Mutating a minibinder against a Lacrimispora cupin domain-containing protein

Target sequence: MFNYNSASPSNLDNTCFRSQPLAPTDYGPNPFTIDISKAVINNNAFRTALWTGAHLQLTLMSIQVGDEIGLEMHPDDDQFLYIESGHGVVLMGTQEDYLYFQQPIFTNSAVFIPAGIWHNVINTGEIPLKLFSIYAPPHHPWGTIHQTKAVAEADANHY

Starting binder sequence: DEIKKAVKQFLEMLANLIKQHLESSGSEEDVEEFKEELKRLFKYFPRKMKKLKKKEKEKKKKQ

Here is the predicted structure of the unmutated complex.
Amino acid sequence: MFNYNSASPSNLDNTCFRSQPLAPTDYGPNPFTIDISKAVINNNAFRTALWTGAHLQLTLMSIQVGDEIGLEMHPDDDQFLYIESGHGVVLMGTQEDYLYFQQPIFTNSAVFIPAGIWHNVINTGEIPLKLFSIYAPPHHPWGTIHQTKAVAEADANHY
Amino acid sequence: DEIKKAVKQFLEMLANLIKQHLESSGSEEDVEEFKEELKRLFKYFPRKMKKLKKKEKEKKKKQ
């Protein structure tokens, strides 16, 4: 059985005072552990960067009922998604206007999105679709928080 | 324009769902999965349309 020294700095500081800045909740690139299921479920932002390292980045996502991540393509990143809660559909294709690969996704679904593939994820369920995403290499700036999809869309237009 | 794209997406998703069912084993599980996904798709589309109309209205307000 492994003995872990779980160094859990600021996240276990559940104080009521406001001594911490309004800083992002990105704990990378330091060694870090977390109950990922609880982290995903407790995230209500559209996107929250949780851990950004040199070679991968983990973000938490929450997609409102009847909404979507949005059509996008990452030329240099592979992306992995893991669905913690909810129900949706992933759509993928080599062309922006033809997403030929479509599969339902739900609790415990794993999704693999190769670099250069157009994709979208839609929430076809009745509750928020909650997932974590891994980009390899990192895609969003360290500490990114998009409270809403509208904020994420505004940020993406700066590319 | 976004409405036209949403209608096209809906029709493509419906066609894909039917194709997947026709390619499946046709087991009771496959039939039930197809029925459930069909129900979800038909609930999703009106919700998406409502959101798009609201977004368009807010866009016109800012212009």

The target was a cupin domain-containing protein from Lacrimispora sp., possibly one domain of it, and the binder was a 63-residue minibinder. The site centred on target strands bearing Val89, Leu91, Gln102 and Ile122, bordered by loops that included Gln64 to Glu68, His87 and Thr124 to Glu126. The binder's first helix laid Met13 against Val89, Leu91 and Ile122, while its second helix ran along those loops. Below, residues numbered 64 or higher are the target's, and lower numbers are the binder's.

All structures and outcomes came from computed predictions, and none was measured. Each candidate was built on, and compared with, the best design so far, called the reference.

1. The interaction made by E37L+Y44E+K51W was predicted to lose much strength against the reference. No reliable pose emerged. Glu37 had hydrogen-bonded to the target's His87, Tyr44 had rested on Gly66, Ile122 and Thr124, and Lys51 had bonded to the Val65 backbone. Replacing an aromatic ring with a charge beside Ile122 was plausibly costly, but the three mutations could not be separated.

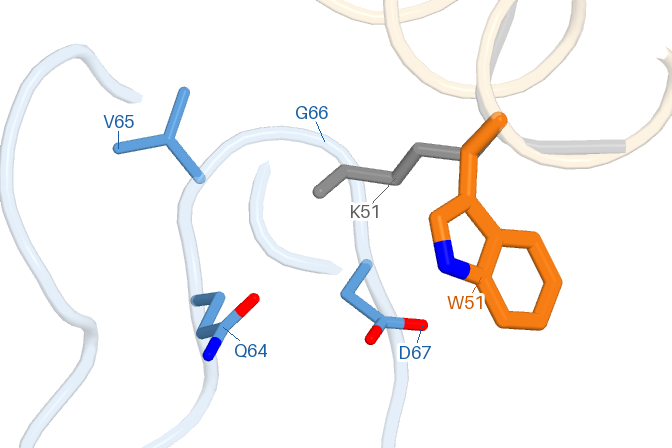
K51W laid onto the reference pose near target Gln64, Val65, Gly66 and Asp67, with the old side chain gray, the new one orange and target residues blue. The close-ups each come from a single predicted structure, whose polar contacts are dashed; the text goes by what most predictions agree on, which may be fewer bonds.

2. Computed for R40L+Y44F: far weaker binding, with no dependable placement on the target. Leucine could not reproduce the hydrogen bond from Arg40 to His87, and phenylalanine kept the ring of Tyr44 without its hydroxyl. Either loss of polarity may have mattered.

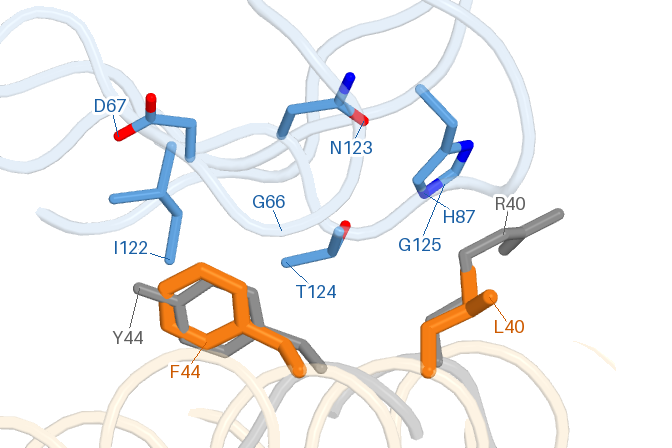
Y44F and R40L with target Gly66, His87, Ile122 and Thr124.

3. Against the target, M13L+E37L+R47Y was predicted to perform far worse than the reference. Its pose was too uncertain to read. The mutations disturbed three areas together: the hydrophobic contacts of Met13, the bond from Glu37 to His87, and the salt bridge from Arg47 to Glu126.

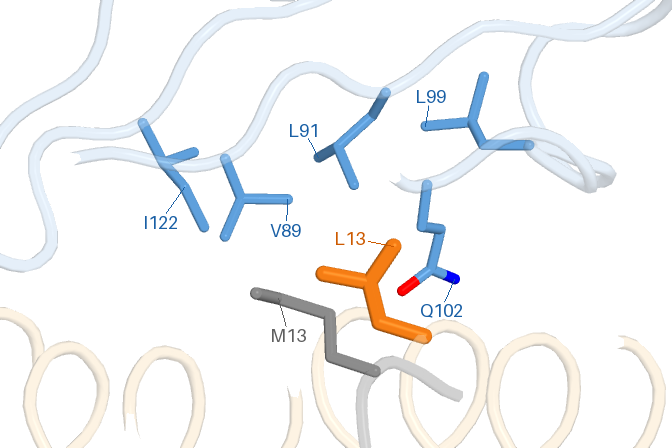
M13L with target Val89, Leu91 and Ile122.

4. Q20H+R40K+R47Y gave a much weaker predicted interaction and no trustworthy pose. Gln20 had bonded to the Gln102 backbone, Arg40 to His87, and Arg47 to the Gly125 backbone. Lysine preserved the charge at position 40 but not arginine's flat, multi-donor tip, one possible cost among several.

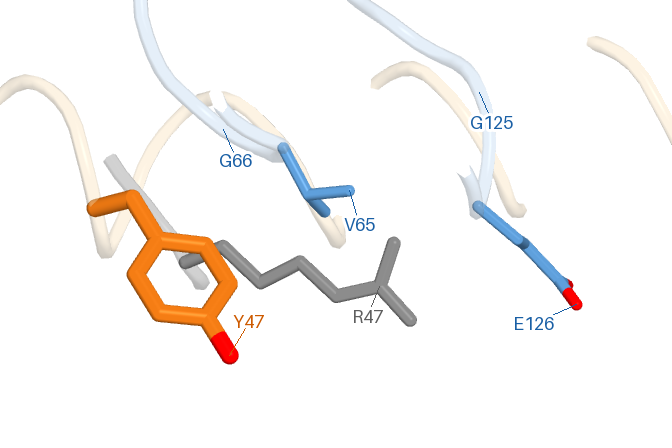
R47Y with target Val65, Gly66, Gly125 and Glu126.

5. Computed for Q9I+N16H+E37K: much weaker binding, again without a settled pose. Gln9 had only grazed Ile122, and Asn16 had leaned on Gln102. Reversing the charge of Glu37 removed a hydrogen-bond acceptor for His87, though its share of the loss was unknown.

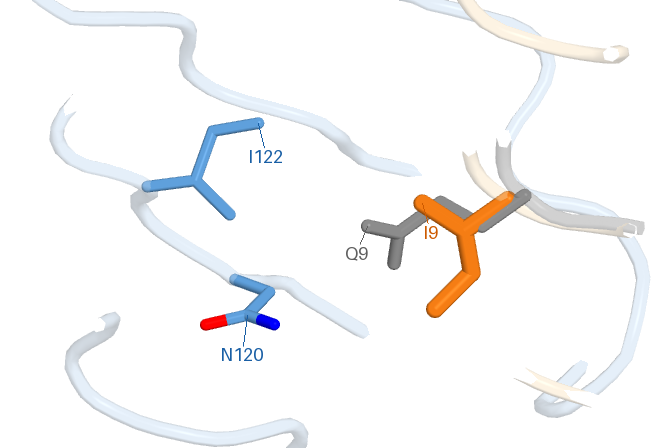
Q9I laid onto the reference pose beside target Asn120 and Ile122.

6. E12S+R47I+K59E was predicted to perform far better than the reference, and replaced it. Ser12 hydrogen-bonded to Gln102, which Glu12 had scarcely reached. Ile47 gave up arginine's bonds to Gly125 and Glu126 but stayed against Gly66, where the lack of a side chain may suit a compact nonpolar partner. Position 59 had no lasting contact either way. The gain came despite Lys8 losing its bond to the Asp97 backbone, and no single mutation could be credited.

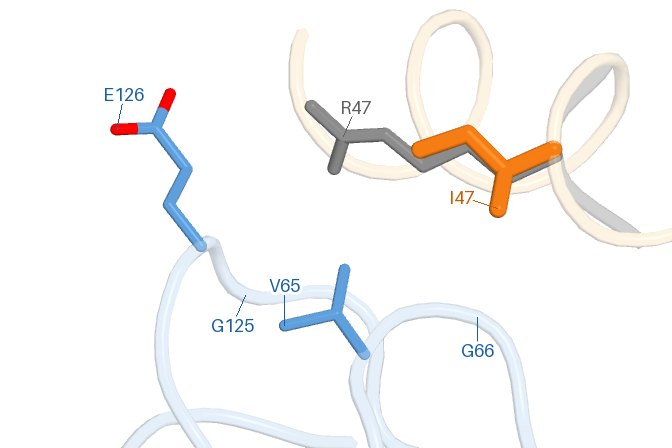
R47I with target Val65, Gly66, Gly125 and Glu126.

7. The interaction made by E37P+K48R kept about the predicted strength of the reference, which stayed in place. Lys48 had formed a salt bridge with Glu68, whereas Arg48 bridged both Asp67 and Glu68. Pro37, a poor fit for a helix, lost the contacts with His87 and Pro104. A gain and a loss may have cancelled.

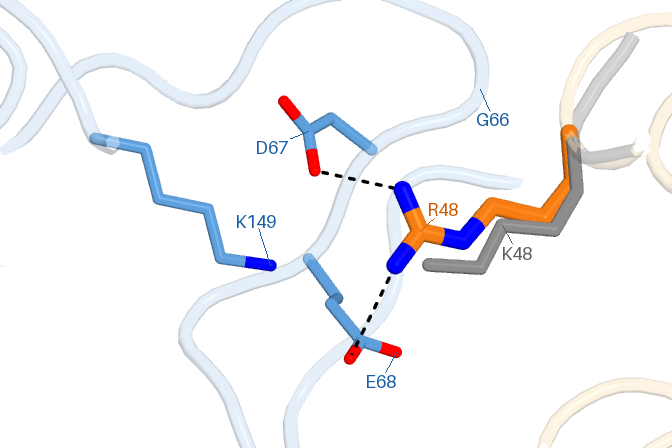
K48R with target Asp67, Glu68 and Lys149.

8. Computed for S12Y+E37K+K48R: far weaker binding. Arg48 made the same double salt bridge, so the trouble probably lay elsewhere. Bulky Tyr12 traded the Gln102 bond for one to the Asp97 backbone. Lys37 still touched Pro104, but neither it nor Arg40 bonded to His87.

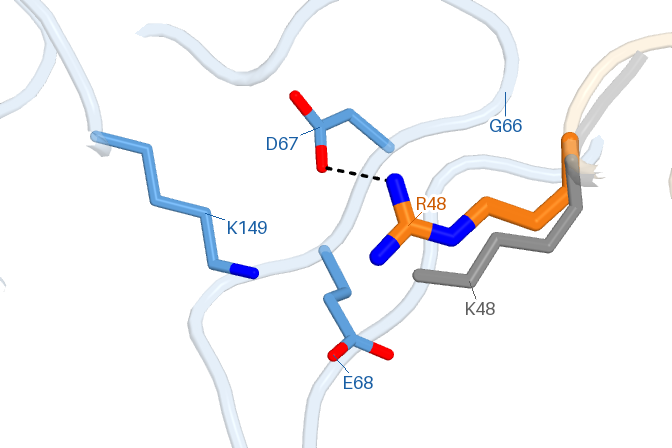
K48R with target Gly66, Asp67, Glu68 and Lys149.

9. E37S+Y44V was predicted to perform far worse than the reference, and could not be placed reliably. Both side chains became shorter, so serine probably fell short of His87 and valine probably could not cover the surface from Gly66 to Thr124.

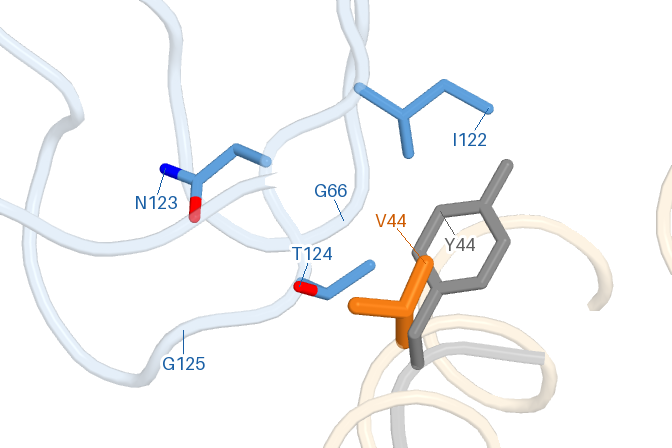
Y44V laid onto the reference pose near target Gly66, Ile122 and Thr124.

10. The interaction made by K43R+Y44W+K48R gained predicted strength, and this candidate became the reference. Arg43 kept the salt bridge to Glu126, lay against that residue and added a hydrogen bond to the Thr124 backbone. Trp44 covered the same residues as tyrosine, and Arg48 engaged both Asp67 and Glu68. Arginine's ability to serve two acceptors at once seemed to suit these acidic loops, although no mutation was tested alone.

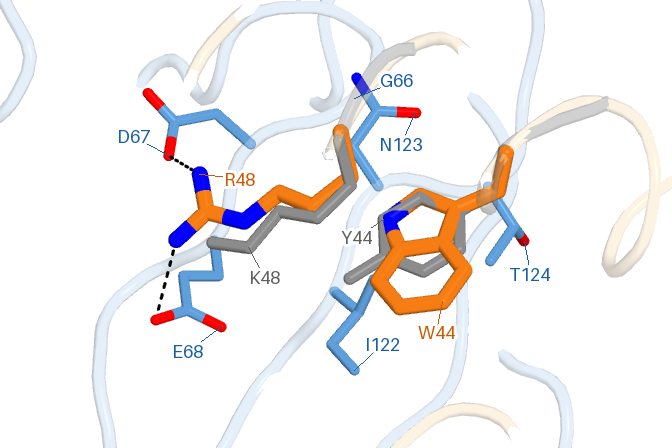
Y44W and K48R with target Gly66, Asp67, Glu68, Ile122 and Thr124.

11. Computed for S12Y+M13I+E37I: much weaker binding. Tyr12 again left Gln102 for Asp97, also touching Tyr98. Ile13 held Val89 and reached Leu91 but lost Ile122, while Ile37 could not bond to His87. A new salt bridge from Lys5 to Glu96 evidently did not compensate.

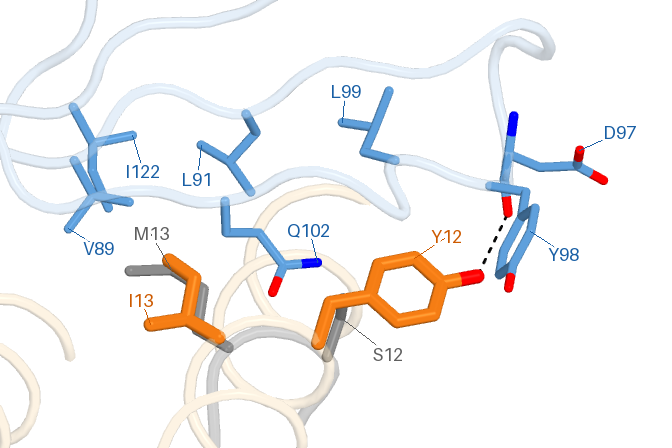
M13I and S12Y with target Val89, Leu91, Asp97, Gln102 and Ile122.

12. M13N+E37S+K51N was predicted to perform far worse than the reference. The pose shifted, polar Asn13 abandoned Val89 and Ile122, and Ser37 lost its hold on the target. Asn51 bonded to the Gly66 backbone, where Lys51 had bonded to Gln64. Uncovering the hydrophobic patch was a likely contributor.

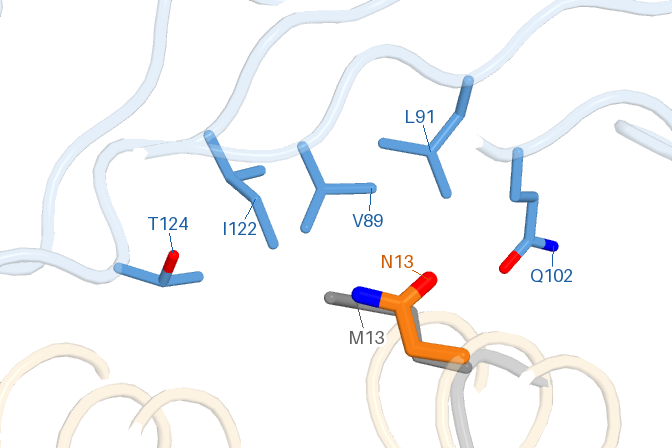
M13N with target Val89, Leu91, Gln102 and Ile122.

13. Q9V+Q20L roughly matched the reference in predicted strength and was not kept. Val9 only brushed Ile122, on which Gln9 had rested, and Leu20 could not bond to the Gln102 backbone. Asn16 picked up a bond to that backbone, perhaps making up the difference.

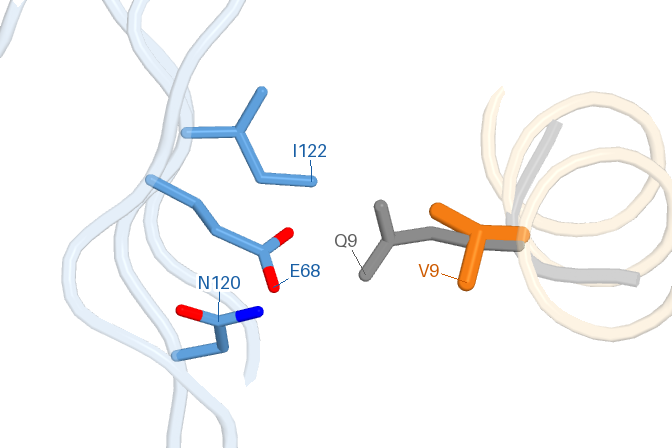
Q9V with target Glu68, Asn120 and Ile122.

14. Computed for Q9E+S12Q: weaker binding. Glu9 stayed on Ile122 and bonded to Asn120, but brought a negative charge close to the target's Glu68. Gln12 lost serine's bond to Gln102 and made only glancing contacts. Charge repulsion, the lost bond or both could have accounted for the decline.

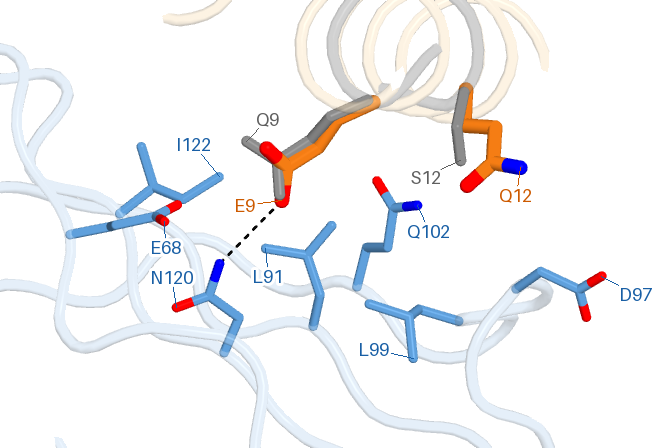
Q9E and S12Q with target Glu68, Gln102, Asn120 and Ile122.

15. E2D+I47A was predicted to perform far worse than the reference. Asp2 no longer sat near the like-charged Glu153, which should have done little harm. Ala47 lost isoleucine's contacts with Val65 and Gly66, and Gln9 came off Ile122. The missing bulk at position 47 seemed the likelier cause.

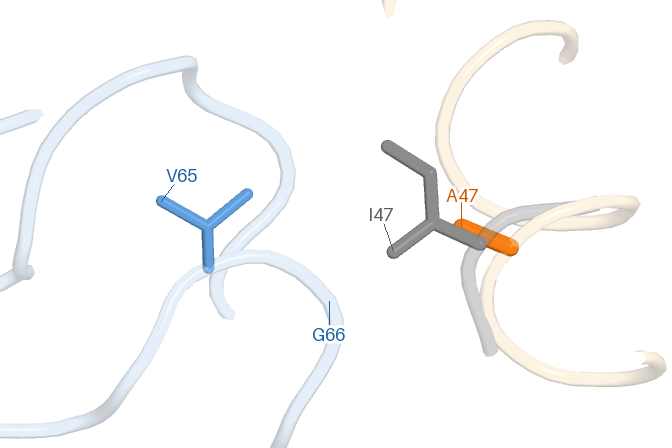
I47A with target Val65 and Gly66.

16. The interaction made by S12I+W44Y gained predicted strength, making this the new reference. Ile12 gave up the Gln102 bond and only skimmed Leu99 and Gln102, while the restored Tyr44 touched the same residues as tryptophan. These contacts did not explain the gain. Elsewhere, Gln9 gained a bond to Glu68 and contact with Leu91, and the Met13 backbone bonded to Gln102, suggesting a better-seated first helix.

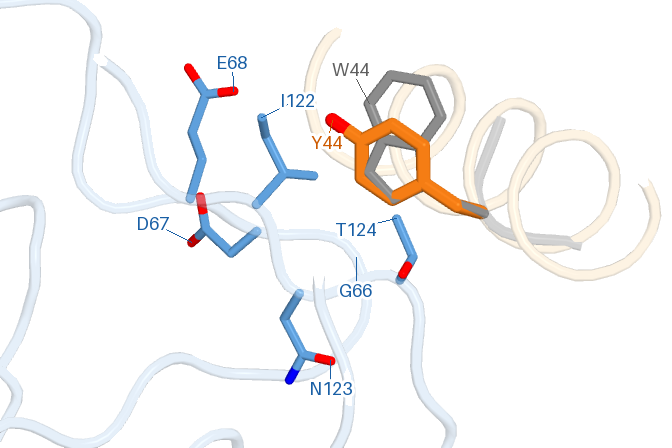
W44Y with target Gly66, Glu68, Ile122 and Thr124.

17. Computed for Y44F+R48K: far weaker binding. Phe44 kept the same packing partners, but Lys48 bridged only Glu68 and let go of Asp67. Gln9 also lost Asn120 and Ile122. The result fitted a preference for arginine at position 48, though a role for the tyrosine hydroxyl could not be excluded.

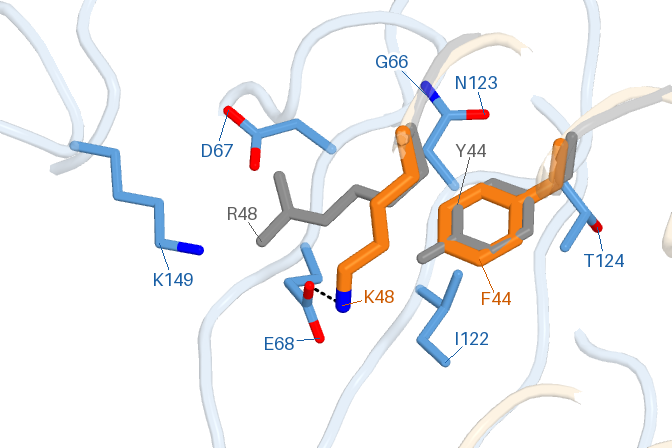
Y44F and R48K with target Gly66, Asp67, Glu68 and Ile122.

18. M13L+D30S was predicted to perform worse than the reference. Met13 had spanned Val89, Leu91 and Gln102, whereas Leu13 reached only Leu91, and Gln9 and Asn16 each lost a hydrogen bond. Position 30 had no lasting target contact, so the loss of methionine's long, flexible side chain was the more probable cause.

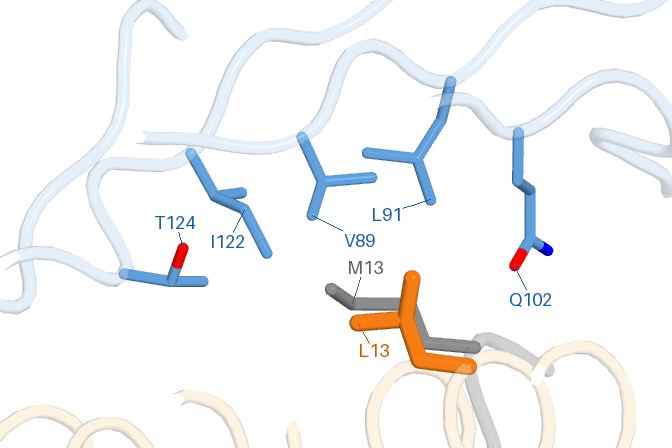
M13L with target Val89, Leu91, Gln102 and Ile122.

19. The interaction made by Q9V+N16S+L17F lost much predicted strength. Val9 could not keep glutamine's bonds to Glu68 and Asn120, and Ser16 held Gln102 but lost the Leu99 backbone. Phe17 gained contact with Val89 and Pro104, yet Met13 came away from Leu91 and Gln102, perhaps crowded by the ring. Valine had been tolerated in candidate 13, but this reference had more bonds at position 9 to lose.

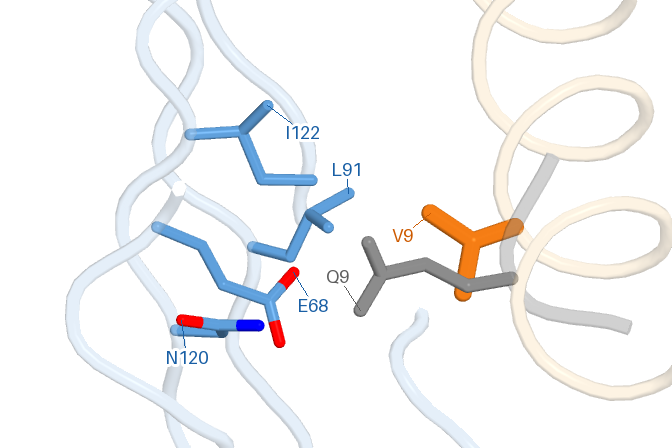
Q9V with target Glu68, Leu91, Asn120 and Ile122.

The best design overall was candidate 16, which differed from the start by E12I+K43R+R47I+K48R+K59E. It was predicted to bind far better than the starting design, with a confidently modelled interface.

Final binder sequence: DEIKKAVKQFLIMLANLIKQHLESSGSEEDVEEFKEELKRLFRYFPIRMKKLKKKEKEEKKKQ

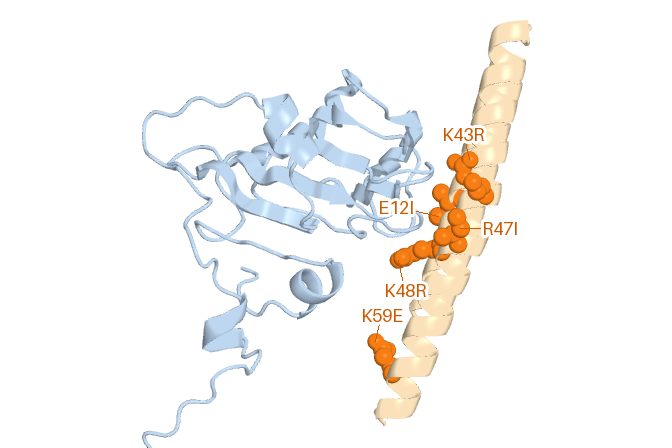
The final complex, with the target pale blue, the binder pale orange and side chains that differ from the start as orange spheres.

The predictions favored a nonpolar centre ringed by polar contacts, though every preference was inferred from combined mutations. On the first helix, they favored flexible Met13 over the target's Val89 and Leu91, neutral Gln9 bonding to Glu68 and Asn120, and Asn16 bonding to Leu99 and Gln102. Position 12 did best with isoleucine or serine, while Gln20 appeared replaceable.

On the second helix, they favored tyrosine or tryptophan at position 44 across Gly66, Ile122 and Thr124, and isoleucine at 47 against Val65 and Gly66. Arginines at 43 and 48 suited Glu126 and the Asp67 and Glu68 pair, and Glu37 and Arg40 suited His87. Lys51 and Lys55 completed the edge at Gln64 and Glu153.

The predictions argued against replacing Met13, placing an acid at position 9 near Glu68, using tyrosine at 12, or shrinking positions 44 and 47. Giving up the bonds to His87 never came with an improvement, and neither did phenylalanine at 44.